Side-chain swaps in a minibinder for an archaeal methylesterase

The target is a protein-glutamate methylesterase/protein-glutamine glutaminase from Archaea, and the sequence used here may be just one domain of it.

Target sequence: MTKTVMVVDDVPDVLTSIVQILDANRYKTIKAKDGQECLEELKVEIPDVILLDIMMPGLTTQEILDNIDRDRRLAEVKIIFMTAIHLLEAEERGLLASQRVVGFIEKPFSIKRMLDAIEKNT

Starting minibinder, 66 residues long: PSLTRKEFDREFRKLAKEFGITDFKAPDEVFLFLIEVLNAREGYGSPKSKEMRRLVKIYLEFIKMQ

Predicted structure:
């Protein structure tokens, strides 16, 4: 079964590279350059997992989570954060309180760690 | 592949060193981080960003061989 992963990151070459790596590992991918594009794409297609960078300009991470939580179509969607912020800071911001958040990957991280986190939660 | 694994590792390490990224065992550990640093410091069209995109293509060749 082909699993679908959405990748949300505002750095163009990072976004492109992650998409290419996931395609090579037989995932279907949806890309988004920011939170607004993430929410627009979720209207069209429902992924199994979202890899979400939390250091993007525009919509806050909490705003993105709140929009996803309001949409019953997205009830089964899981989120893995990719971030430069430390786990303690994410916890203080309440980002880890949501049941849909199933992974938290601090940058820098290996490609293997990213792929393992996805496989575990798809 | 366009390069052997050994040649790829050597070229990757040379590029990473230019940006102070030296503490890793394998390119996999810092691959996406180097891309992020390059994007922030060099811009999309720079020679170093083009070099990194070439290395991305080669890395994908290795994945497809598995």
């Amino acid at each position: 079964m082909t699993k679908t992963v959405m990748v949300v990151d505002d750095v163009p070459d990072v976004l492109t590279s992650i998409v290419q790596i996931l395609d090579a590992n037989r995932y279907k991918t949806i890309k988004a350059k920011d939170g607004q594009e993430c929410l627009e794409e979720l209207k069209v297609e429902i992924p199994d997992v979202i890899l979400l960078d939390i250091m993007m300009p525009g919509l806050t991470t909490q705003e993105i989570l709140d929009n996803i939580d309001r949409d019953r179509r997205l009830a089964e969607v899981k989120i893995i954060f990719m971030t430069a912020i430390h786990l303690l800071e994410a916890e203080e911001r309440g980002l880890l309180a949501s049941q849909r958040v199933v992974g938290f990957i601090e940058k820098p991280f290996s490609i293997k760690r990213m792929l393992d986190a996805i496989e575990k939660n798809t | 592949p366009s390069l052997t694994r050994k040649e790829f590792d050597r070229e990757f390490r040379k590029l990473a060193k230019e940006f102070g990224i030296t503490d890793f065992k394998a390119p996999d550990e810092v691959f996406l981080f180097l891309i992020e640093v390059l994007n922030a410091r060099e811009g999309y069209g720079s020679p170093k960003s083009k070099e990194m995109r070439r290395l991305v293509k080669i890395y994908l060749e290795f994945i497809k061989m598995q």

The site on the target runs from loop residue V11 along a helix carrying P12, D13, V14, T16, S17, I18, Q20, I21, A24 and N25. Beside it lie a loop from K107 to S110 and the helical residues I111, K112 and M114. The binder meets this surface mainly with its second and third helices.

Nothing here comes from a measurement; all structures and outcomes are predicted. Each candidate carries a single swap and is compared with the parent sequence, meaning the best design up to that point.

1. Against the parent sequence, F33I is predicted to make a much poorer binder. In the parent, F33 on the binder's second helix rests against the target's P108, and aromatic rings often pair well with proline. Isoleucine is smaller and has no flat face, which may explain the loss, though this candidate has no reliably modelled pose to check.

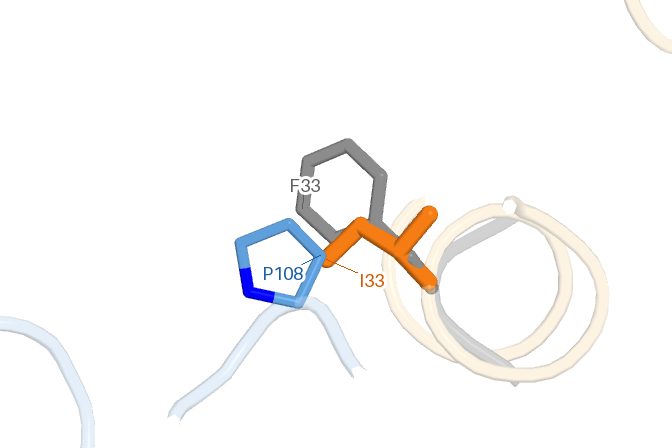
The F33I swap beside target P108, with the old side chain in gray, the new one in orange and the target in blue. Here and below, any dashes link polar atoms that lie close in one sampled model; the text counts only contacts that most of the models share.

2. F33V is expected to weaken binding sharply. Valine is shorter still and, like isoleucine, branches next to the backbone, a shape that helices tend to disfavor. Its placement is uncertain, but it probably cannot cover the target's P108 as the ring does.

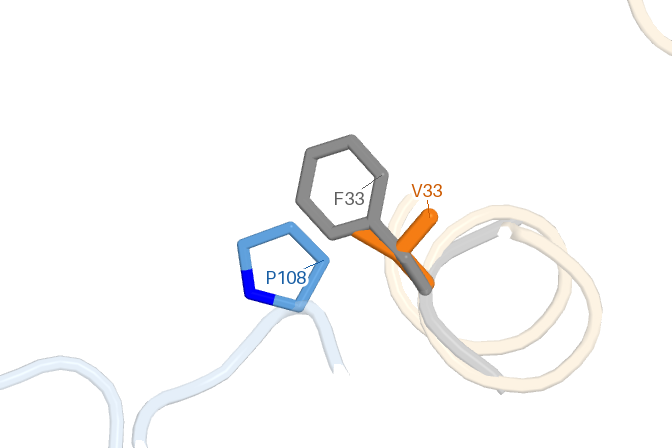
The F33V swap beside target P108.

3. With E36D, the prediction is a regression from the parent. E36, on the binder's second helix, forms a salt bridge with the target's K107. Aspartate keeps the charge but is a carbon shorter, so reach may matter here, although the new complex is too uncertain to show a broken bridge.

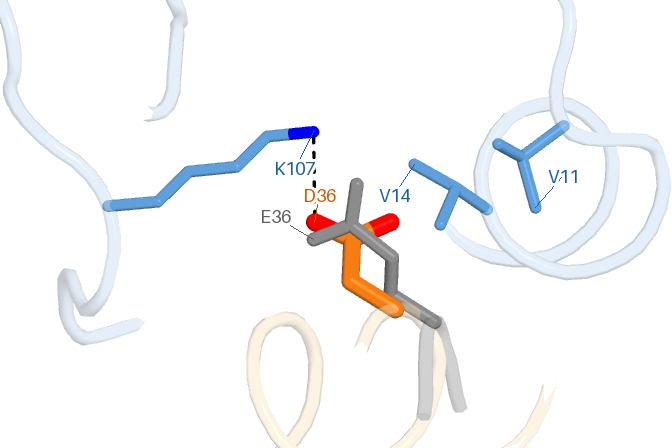
The E36D swap with target V11, V14 and K107.

4. Compared with the parent, E36L is predicted to leave a far poorer binder. Leucine has no charge to offer the target's K107, and no dependable pose emerges. Together with the aspartate result, this suggests that the position needs both the charge and the length of glutamate.

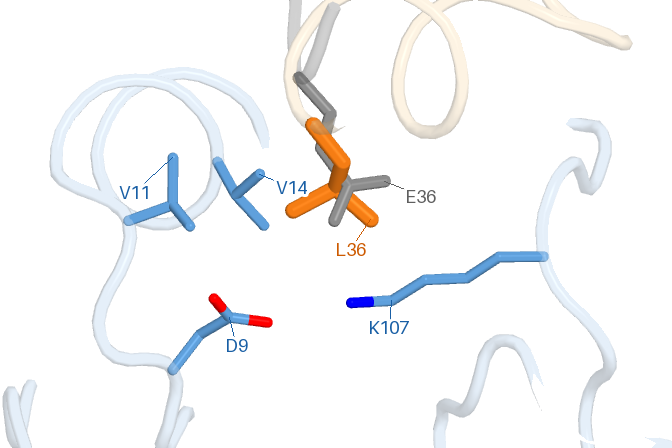
The E36L swap with target D9, V11, V14 and K107.

5. Y44R is expected to weaken binding. Y44 sits in a binder loop and lies against the target's D13. Arginine could in principle pair with that acid, but the prediction settles on no clear arrangement. A rigid ring may suit this spot better than a flexible, charged chain.

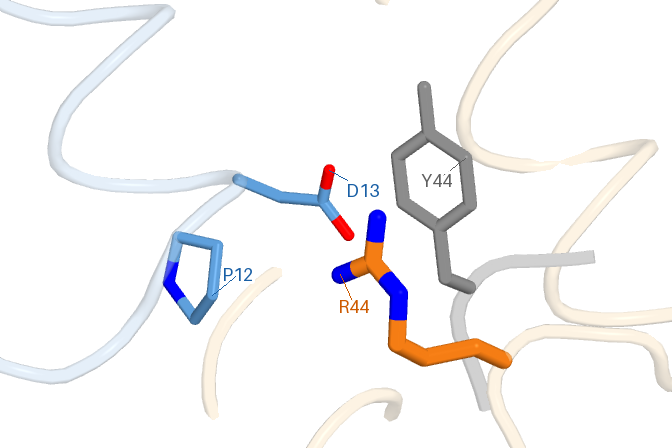
The Y44R swap with target P12 and D13.

6. For I35Q, the computed result is a step back from the parent. I35, on the binder's second helix, nestles against the target's D13 and V14. Glutamine's contacts cannot be assigned with confidence, but a polar amide is plausibly a worse neighbor for the nonpolar V14.

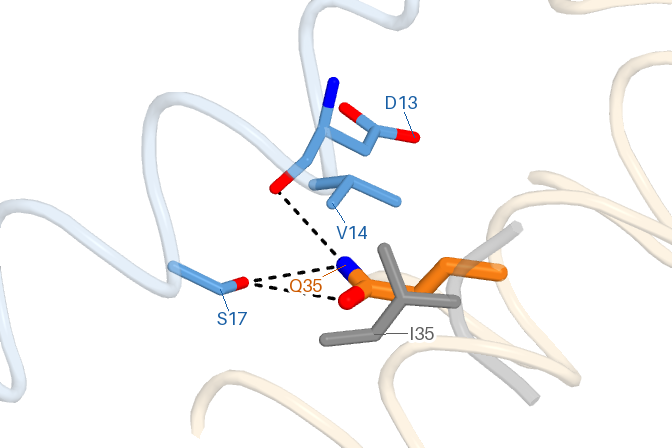
The I35Q swap with target D13, V14 and S17.

7. Set against the parent, N39E is predicted to give a poorer binder. N39, further along the binder's second helix, touches the target's V11. Glutamate would bring a negative charge near the target's D13, so repulsion is a possible cause, with no trustworthy pose to confirm it.

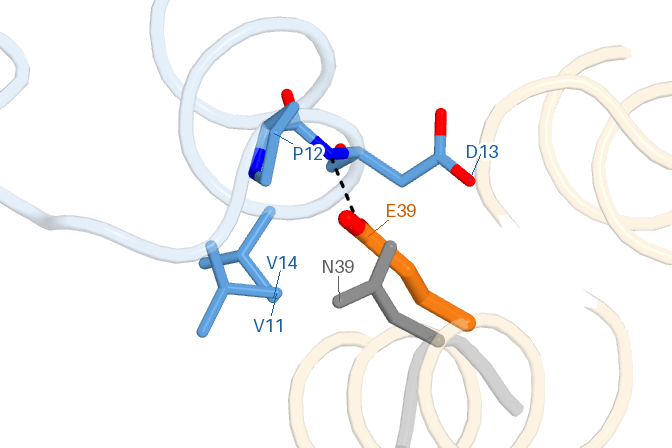
The N39E swap with target V11, P12, D13 and V14.

8. L60I is expected to improve binding greatly. On the binder's third helix, L60 contacts the target's Q20 and I21. Isoleucine keeps both and also reaches A24, which the binder's K64 now touches too. Since the two side chains are the same size, the gain probably comes from a shape that fits the target helix better. L60I is carried forward into the parent sequence.

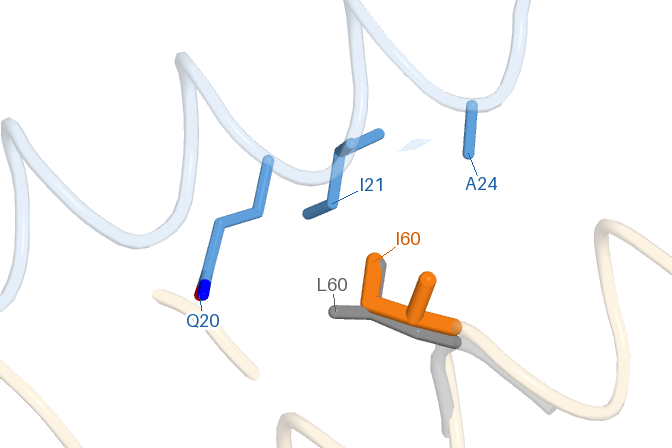
The L60I swap with target Q20, I21 and A24.

9. I63A comes out as a large predicted regression from the new parent. I63, a turn further along the binder's third helix, lies against the target's I21 and A24, whereas alanine only grazes A24. The lost nonpolar contact is the likely cost.

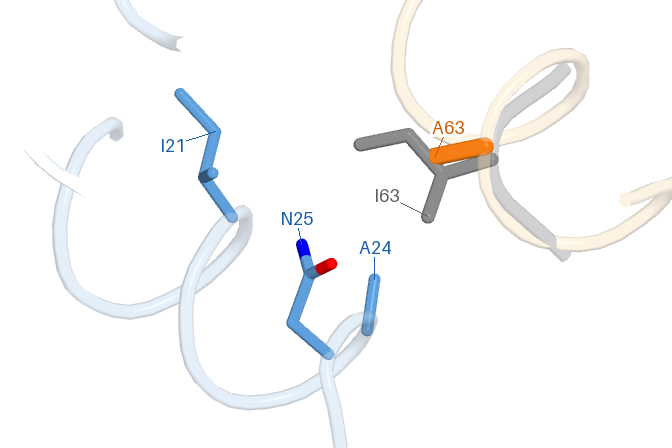
The I63A swap with target I21, A24 and N25.

10. Relative to the parent, F33L is predicted to make a poorer binder. Leucine still meets the target's P108, but the binder's neighboring L32 loses its contact with the target's I111. All three aliphatic replacements fall short of phenylalanine, which suggests that the ring helps seat this part of the helix.

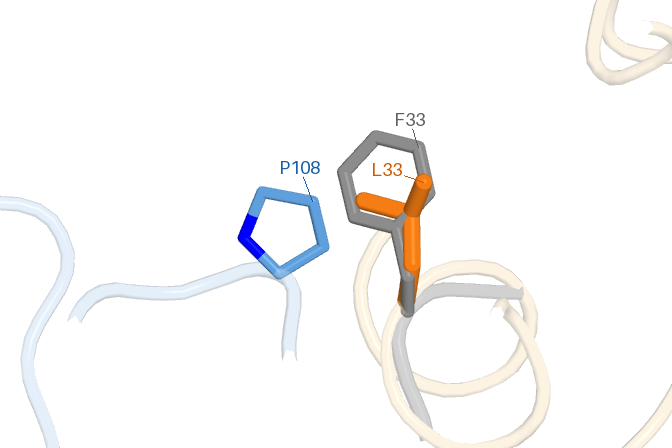
The F33L swap beside target P108.

11. N39E, now on the parent carrying I60, is expected to weaken binding severely. Glutamate keeps the contact with the target's V11, extends to P12 and D13, and hydrogen-bonds to the D13 backbone. Elsewhere, binder Y44 gains target P12 while binder K64 loses target A24. The new carboxylate also sits close to that of D13, and the repulsion plausibly outweighs the added contacts.

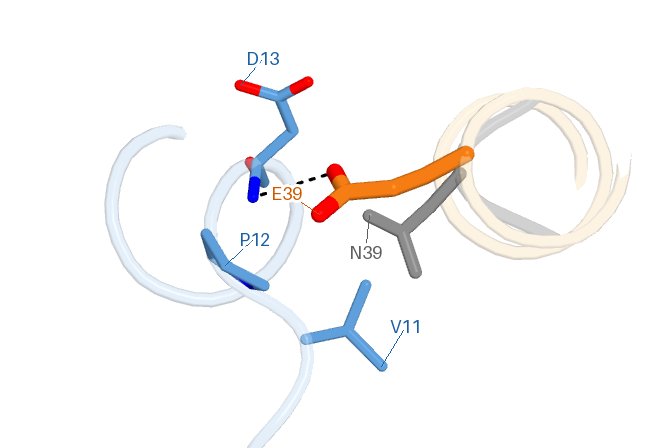
The N39E swap with target V11, P12 and D13.

12. With I60M, the prediction is a steep drop from the parent. Methionine holds on to the target's Q20 and I21 but trades A24 for S17. The binder's Y59 and K64 lose I21 and A24 respectively, and its E36 ends up near the like-charged D53 of the target. The longer side chain seems to disturb the fit well beyond its own position.

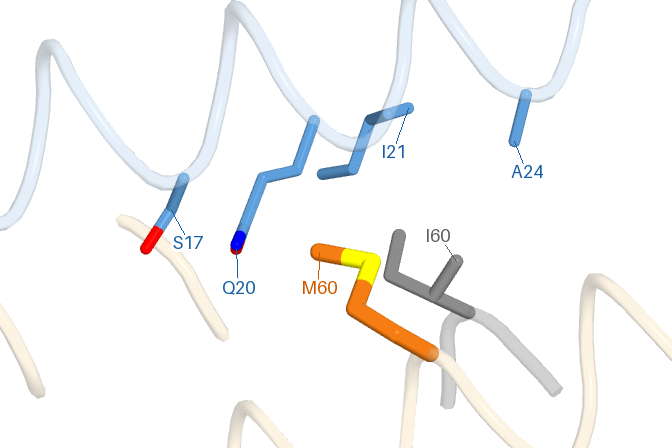
The I60M swap with target S17, Q20, I21 and A24.

13. Against the parent, D28H is predicted to leave a much poorer binder. D28, on the binder's second helix, rests on the target's I111 and shares a backbone hydrogen bond with it, while its side chain bonds to the backbone of I111 and K112. Aspartate is well suited to the exposed NH groups at the start of a helix. The bulkier histidine probably cannot take over that role, though its own pose is unresolved.

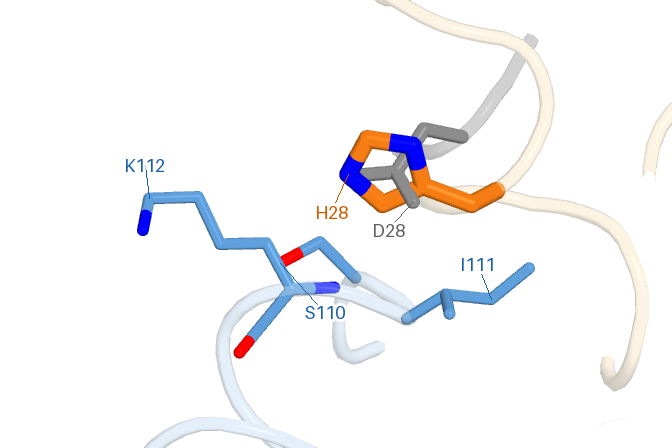
The D28H variant laid onto the parent's pose, with target S110, I111 and K112.

14. A40K is expected to improve binding. A40, on the binder's second helix, has no consistent contact with the target, and lysine only brushes V11. The clearer change is next door, where binder N39 now lies against target D13 and hydrogen-bonds to both its backbone and its side chain. The benefit may therefore be indirect, though the contacts do not show how lysine brings it about. A40K joins L60I in the parent sequence.

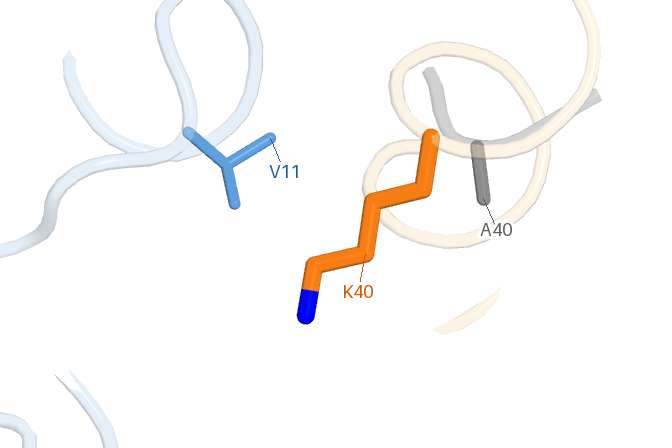
The A40K swap beside target V11.

15. For N39K, the computed outcome is a large regression from the parent. A positive charge near the target's D13 sounds attractive, but it replaces an asparagine already hydrogen-bonded there, and the candidate cannot be placed reliably. With glutamate also faring badly, the position appears to prefer a short, neutral amide to a longer chain of either charge.

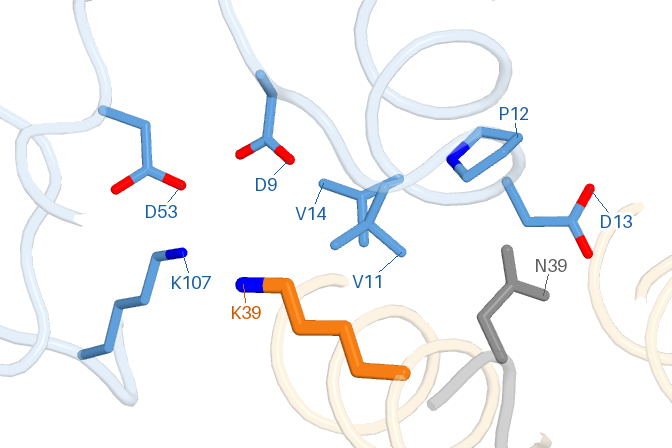
The N39K variant laid onto the parent's pose, with target residues including V11, P12, D13 and V14.

16. Compared with the parent, E29K is predicted to give a far poorer binder. E29, on the binder's second helix, only skims the target's F109 and S110, and the lysine version has no well-defined pose, so the contacts do not explain the drop. One possibility is that a positive charge is unwelcome near the target's K112 and R113.

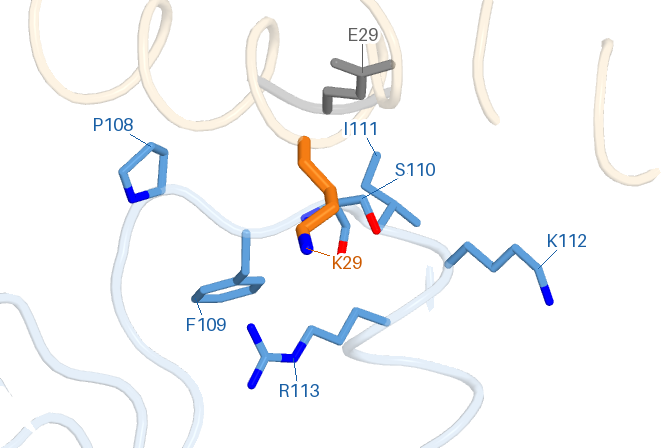
The E29K variant laid onto the parent's pose, with target residues P108 through R113.

17. R53M is expected to improve binding. R53, on the binder's third helix, lies against the target's D13 and forms a salt bridge with it. Methionine gives up the bridge but stays against D13 and adds T16, while binder V56 comes into contact with target S17. Closer packing along the target helix seems to be worth more here than the charge pair. R53M is carried forward.

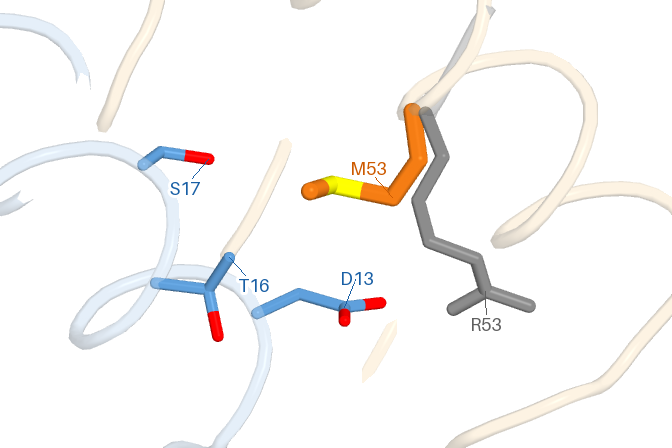
The R53M swap with target D13, T16 and S17.

The best design of the series combines L60I, A40K and R53M. It is predicted to bind far better than the starting design, and its interface is modelled with confidence.

Final sequence: PSLTRKEFDREFRKLAKEFGITDFKAPDEVFLFLIEVLNKREGYGSPKSKEMMRLVKIYIEFIKMQ

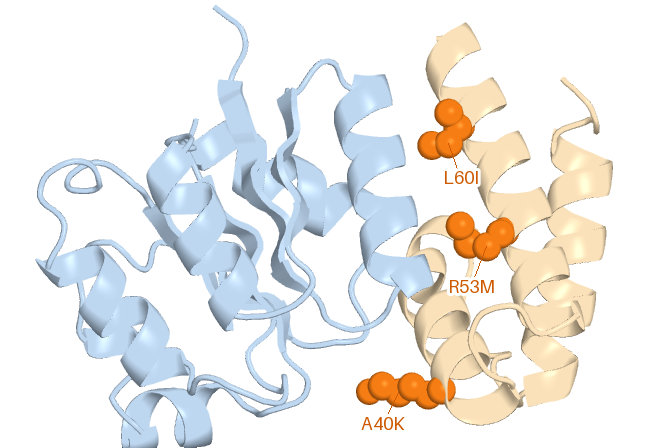
The whole final complex, with the target in pale blue, the binder in pale orange and the side chains that differ from the start as orange spheres.

So what does this target want from a binder? On the binder's second helix, the predictions favor aspartate at 28 for the backbone of target I111 and K112, phenylalanine at 33 for P108, nonpolar isoleucine at 35 for V14, glutamate at 36 for K107 and asparagine at 39 for D13. They also prefer glutamate at 29 and lysine at 40, though neither makes much direct contact. The binder's F31, L32 and Y59, never varied here, gather around the target's I111.

In the binder's loop and third helix, the predictions favor close packing along the target helix: tyrosine at 44 by P12 and D13, methionine at 53 by D13 and T16, and isoleucines at 60 and 63 across Q20, I21 and A24. They argue against removing the rings at 33 and 44, replacing the aspartate at 28, reversing the charge at 29, shortening or neutralizing 36, lengthening 60 and trimming 63. They also caution against choosing by charge alone. The target's D13 is acidic, yet at binder positions 39, 44 and 53 a neutral side chain is predicted to serve better than the positive one it is compared with.